# A minibinder on the strands of a NUDIX hydrolase domain-like protein

The surface this 70-residue binder covers is a patch of β-strands, hydrophobic in the middle and charged at the rim, on a NUDIX hydrolase domain-like protein from Mucorales. All structures and binding outcomes here are computed, not measured.

Target sequence: EYGLTAREGRANNTVDENGIRQVAGCLPIDPINHRFLLITSTSDKNVWVIPKGGWEQDETVRQAAMRETWEEAGVKGPLTRHIGTFVEKAREGGIRAHHWIYEMEIREVAQRFPEEHKRERRW

Starting binder: MTIDELIELAENEKNPETQFLVGVIAEYAIRKKIKDKKERRAYLLRLKKALDKQGAFSLEVPENDSDDDQ

The binder's second helix lays Phe20, Val24 and Tyr28 across a target patch that includes Leu27, Ile50, Ile83, Phe86 and Ile101. A binder loop pairs its backbone with target Thr85, Val87 and Lys89. Each variant mutates the reference, the best binder so far, and is compared with it.

## 1. Positions 15, 17 and 58

The variant with glutamate in place of Asn15, lysine in place of Glu17 and threonine in place of Ser58 shows no predicted gain or loss. Lys17 keeps the hydrogen bond to target Ser41 and adds Ser43, while Thr58 rests against target Val87 and Lys89. Binder Phe57, however, leaves target His99. The starting design remains the reference.

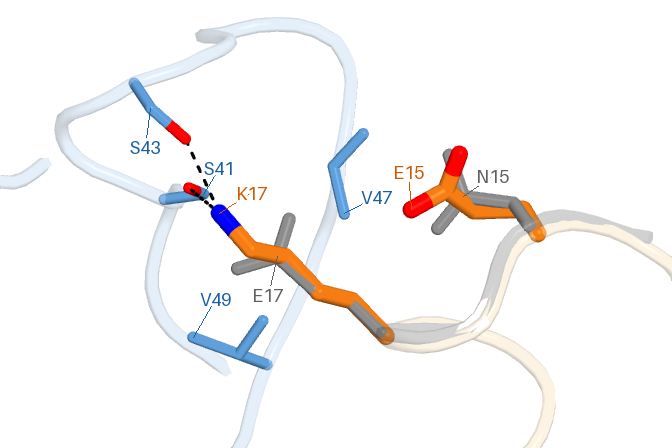
Glu17Lys and Asn15Glu with target Ser41, Ser43, Val47 and Val49; old side chains are gray, new ones orange and target residues blue. The close-ups each come from a single predicted structure, whose polar contacts are dashed; the text goes by what most predictions agree on, which may be fewer bonds.

## 2. Positions 27 and 60

Histidine in place of Glu27 and tyrosine in place of Glu60 are predicted to leave binding about unchanged. His27 gains a hydrogen bond to the backbone of target Ile83, while Tyr60 keeps its backbone pairing but loses target Val87. The changes may offset each other.

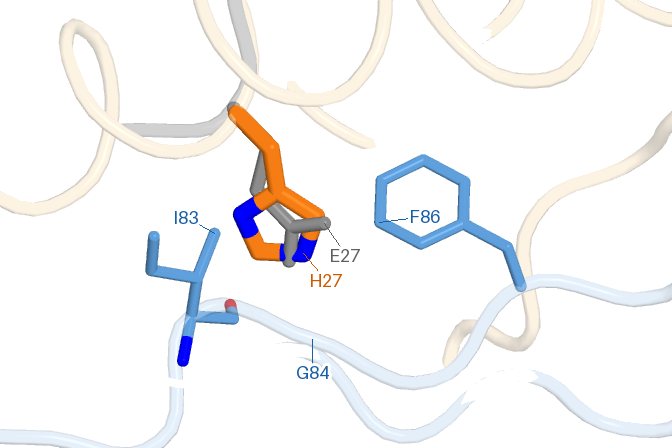
Glu27His with target Ile83, Gly84 and Phe86.

## 3. Positions 15, 20 and 57

Predicted affinity with histidine in place of Asn15, leucine in place of Phe20 and glutamate in place of Phe57 is reduced. The smaller Leu20 no longer reaches target Ile50 or Ile101, and Glu57 sets a negative charge beside target Glu88. Poorer filling and repulsion could both contribute.

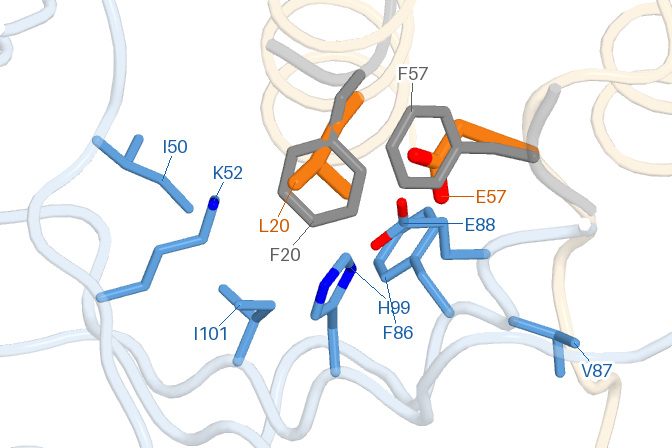
Phe20Leu and Phe57Glu with target Ile50, Glu88 and Ile101.

## 4. Positions 20, 21 and 60

Tryptophan in place of Phe20, phenylalanine in place of Leu21 and aspartate in place of Glu60 leave modelled affinity lower. Trp20 retains the old ring's partners, Phe21 adds target Ile50, and Asp60 loses target Val87. These contacts do not clearly explain the decline.

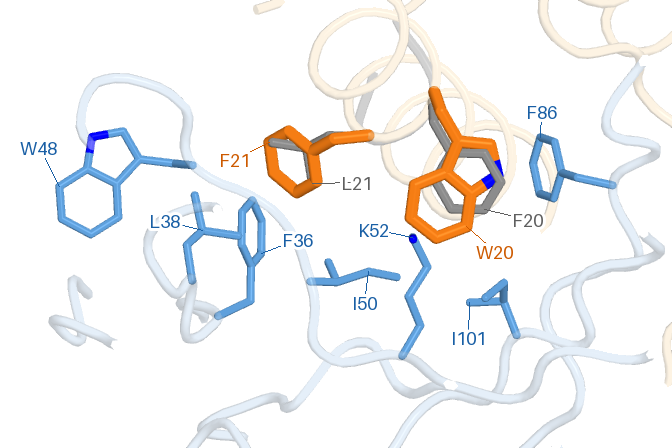
Phe20Trp and Leu21Phe with target Leu38, Ile50 and Phe86.

## 5. Positions 23 and 28

Computed binding with phenylalanine in place of Gly23 and valine in place of Tyr28 is about the same. Val28 gives up target Ile29, Arg81 and Glu103, but Phe23 settles against target Phe86. The binder shifts, and its Glu27 forms a salt bridge with target Arg81, perhaps helping to compensate.

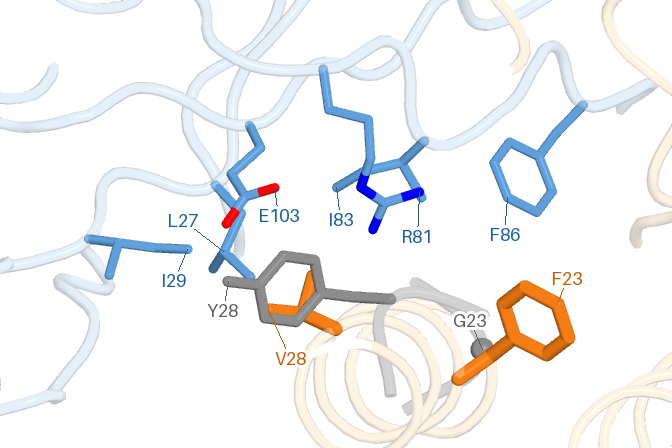
Tyr28Val and Gly23Phe with target Ile29, Arg81, Phe86 and Glu103.

## 6. Positions 25, 58 and 63

Our model estimates that arginine in place of Ile25, threonine in place of Ser58 and proline in place of Glu63 boost binding. Arg25 still lies against target Phe36, and Pro63 makes no lasting contact. Thr58, with its extra methyl group, adds packing against target Val87 and Lys89, but did so in variant 1 without a net gain, so the credit is uncertain. All three mutations enter the reference.

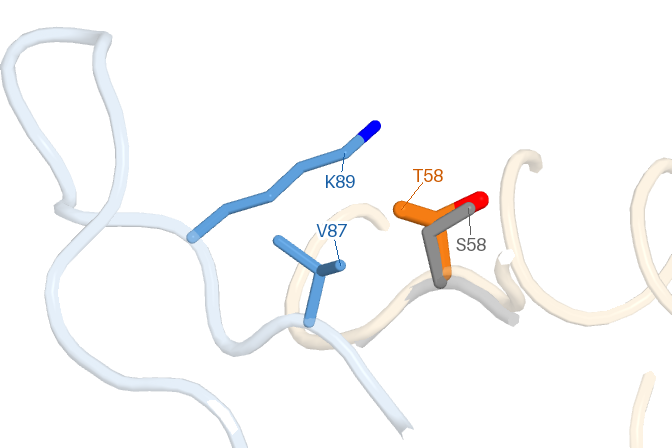
Ser58Thr with target Val87 and Lys89.

## 7. Positions 28 and 32

The variant with histidine in place of Tyr28 and tryptophan in place of Lys32 is predicted to bind worse and is dropped. His28 preserves the hydrogen bond to target Glu103 but loses Arg81; Trp32, like the lysine, only grazes both. The smaller ring at 28 may cover its site less well.

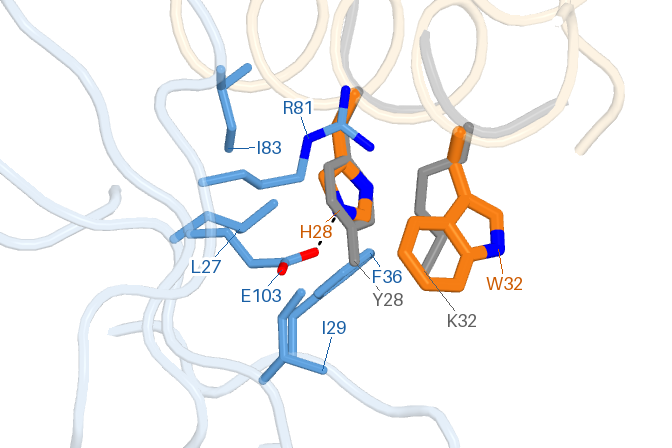
Tyr28His and Lys32Trp with target Arg81, Ile83 and Glu103.

## 8. Positions 31, 52 and 56

Against the reference, tryptophan in place of Arg31, tyrosine in place of Asp52 and serine in place of Ala56 are predicted to make a far poorer binder. Ser56 maintains the backbone pairing. The likelier costs are two lost polar links: Arg31's hydrogen bond to the target backbone at Ile83, and Asp52's salt bridge with target Lys89.

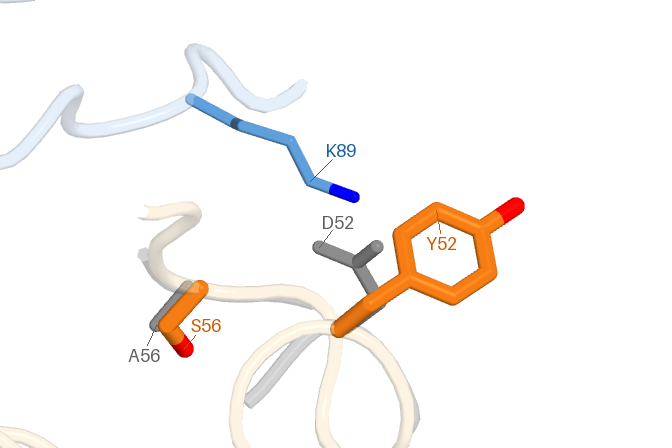
Ala56Ser and Asp52Tyr with target Lys89.

## 9. Positions 27, 32 and 51

Expected affinity with histidine in place of Glu27, leucine in place of Lys32 and glutamine in place of Leu51 is reduced. His27 again bonds to the target backbone, as in the neutral variant 2. Suspicion falls more on polar Gln51, which abandons leucine's hydrophobic contact with target Phe86.

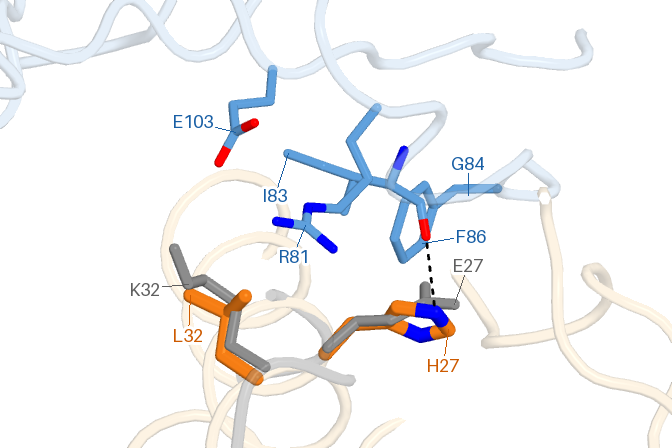
Glu27His and Lys32Leu with target Arg81, Ile83 and Phe86.

## 10. Positions 17, 20 and 58

Methionine in place of Glu17, tryptophan in place of Phe20 and serine in place of Thr58 leave predicted affinity far lower. The binder cannot be placed reliably, so its new contacts are unknown. Methionine would be a poor substitute in Glu17's hydrogen bonds to target Ser41 and Ser43.

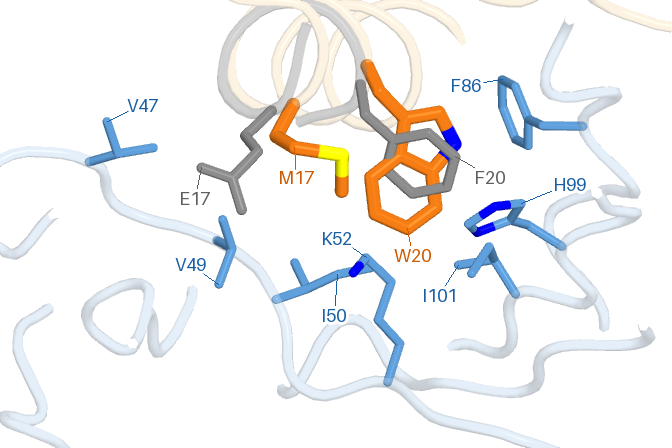
Phe20Trp and Glu17Met with target Val49, Ile50 and Phe86.

## 11. Positions 27 and 56

Computed binding with lysine in place of Glu27 and phenylalanine in place of Ala56 is improved. Lys27 keeps target Ile83 and Phe86, adds Gly84, and donates a hydrogen bond to the Ile83 backbone, which a charged glutamate cannot do. Phe56 simply retains the backbone bond to target Lys89. Histidine made the same contacts as Lys27 in variant 2 without a gain, so the explanation is incomplete. Both mutations join the reference.

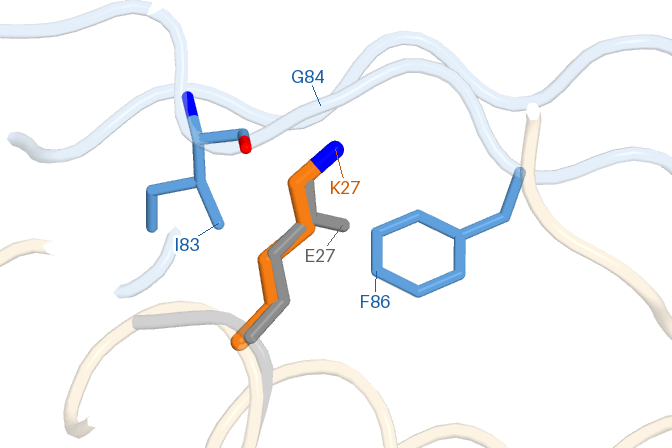
Glu27Lys with target Ile83, Gly84 and Phe86.

## 12. Positions 25, 28 and 32

Our model estimates that lysine in place of Arg25, proline in place of Tyr28 and methionine in place of Lys32 greatly diminish binding. Pro28 touches only target Ile83, forfeiting Leu27, Ile29 and Glu103. Binder Val24 and Lys27 also lose contacts, suggesting that proline disturbs the helix.

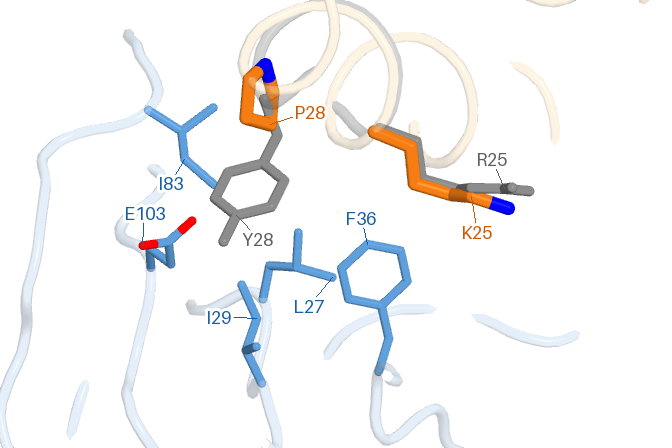
Tyr28Pro and Arg25Lys with target Leu27, Phe36, Ile83 and Glu103.

## 13. Positions 57, 58 and 59

The variant with lysine in place of Phe57, valine in place of Thr58 and phenylalanine in place of Leu59 is predicted to bind far worse. No dependable complex emerges. The replaced residues lie along target Phe86 through Lys89, so changing them together may upset the backbone pairing.

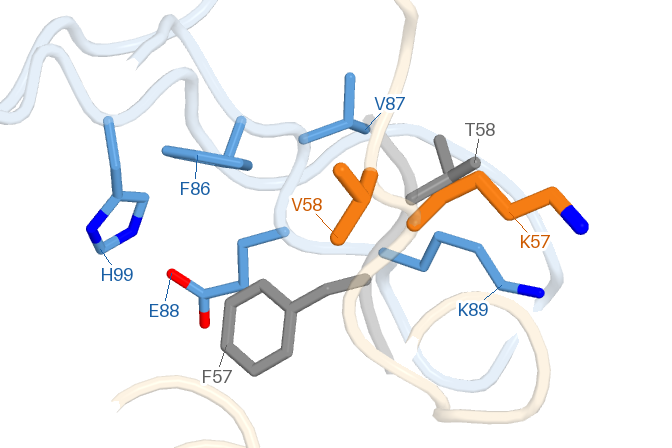
Phe57Lys and Thr58Val with target Val87, Glu88 and Lys89.

## 14. Positions 18, 25 and 32

Leucine in place of Thr18, threonine in place of Arg25 and glutamate in place of Lys32 are predicted to make a much poorer binder. Leu18 meets target Val47, and Thr25 keeps target Phe36. Glu32 turns a like-charge pairing with target Arg81 into a salt bridge, but approaches the negative target Glu103. The contacts scarcely explain so large a loss.

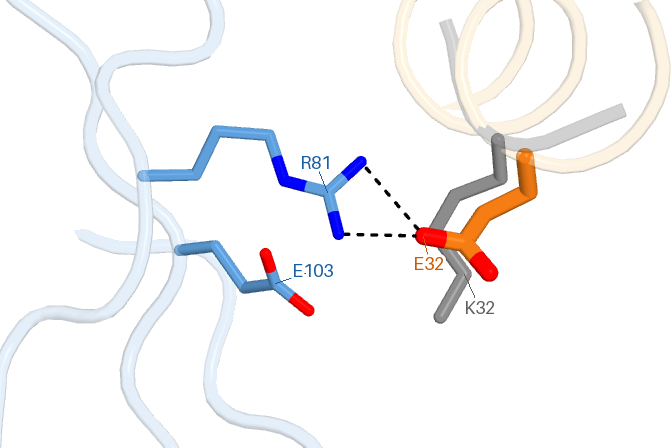
Lys32Glu with target Arg81 and Glu103.

## 15. Positions 20 and 25

Modelled affinity with leucine in place of Phe20 and tyrosine in place of Arg25 is sharply reduced. Tyr25 stays against target Phe36, but Leu20 again falls short of target Ile101. As in variant 3, binder Tyr28 loses its hydrogen bond to target Glu103, hinting that Phe20 helps seat the helix.

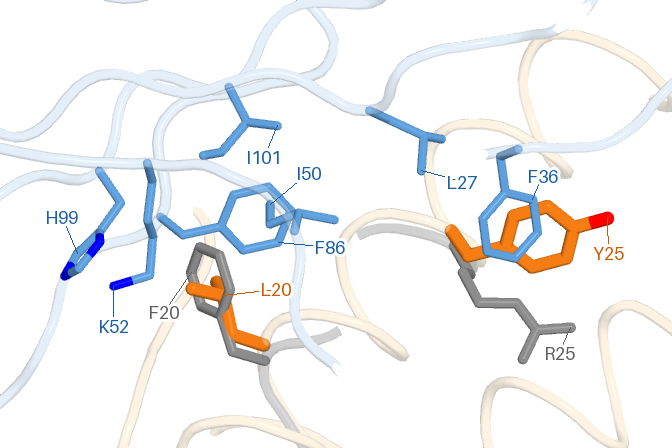
Phe20Leu and Arg25Tyr with target Phe36, Phe86 and Ile101.

## 16. Positions 25 and 51

Serine in place of Arg25 and phenylalanine in place of Leu51 leave expected affinity much lower. The short Ser25 hardly reaches target Phe36, while Phe51 maintains contact with target Phe86. Lost packing at 25 or excess bulk at 51 could be responsible.

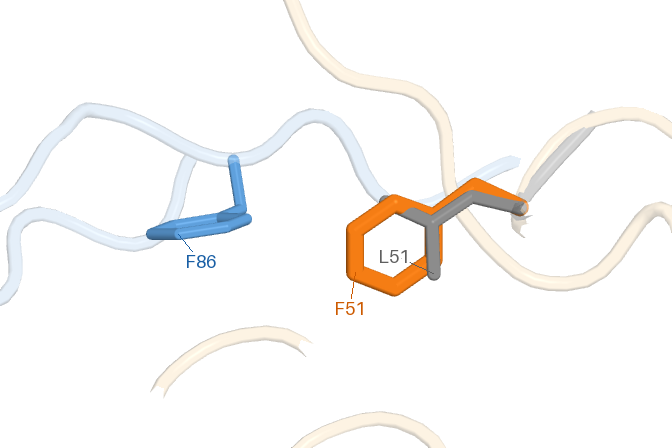
Leu51Phe with target Phe86.

## 17. Positions 15 and 16

Predicted binding with aspartate in place of Asn15 and lysine in place of Pro16 is essentially unchanged. Position 15 still only brushes target Val47. Where proline had no stable contact, Lys16 forms a salt bridge with target Glu88, possibly offset by repulsion from target Arg96. The reference stands.

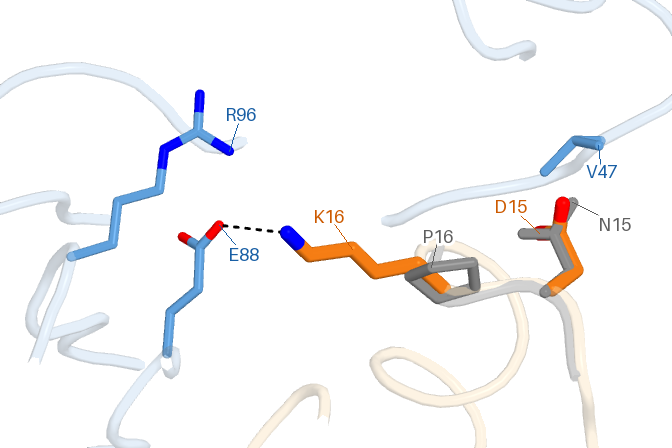
Pro16Lys and Asn15Asp with target Val47, Glu88 and Arg96.

## What the target asks of a binder

The best design is variant 11, carrying Arg25, Lys27, Phe56, Thr58 and Pro63. It is predicted to bind far better than the start, with a confidently modelled interface.

Final sequence: MTIDELIELAENEKNPETQFLVGVRAKYAIRKKIKDKKERRAYLLRLKKALDKQGFFTLEVPPNDSDDDQ

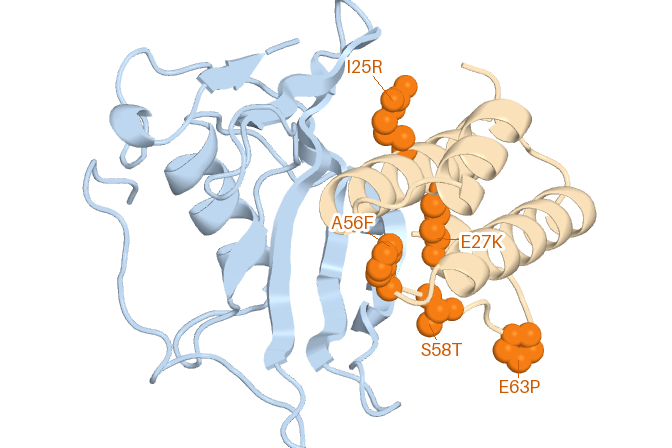
The final complex, with the target pale blue, the binder pale orange and side chains differing from the start as orange spheres.

Because the mutations come in groups, preferences at single positions are inferences. On the binder's helix, the predictions favor phenylalanine at 20, aliphatic residues at 21 and 24, and tyrosine at 28, although valine is tolerated there alongside Phe23. They also favor hydrogen-bonding side chains at 17, 27 and 31, and arginine at 25, whose every replacement accompanies a large predicted loss.

Beyond that helix, they favor Leu51 against target Phe86, Asp52 opposite target Lys89, and a loop from 56 to 59 that pairs with the target strand and packs through Phe57, Thr58 and Leu59. They disfavor leucine or tryptophan at 20, proline at 28, an acid at 57, and trading the polar links at 31 and 52 for aromatic bulk.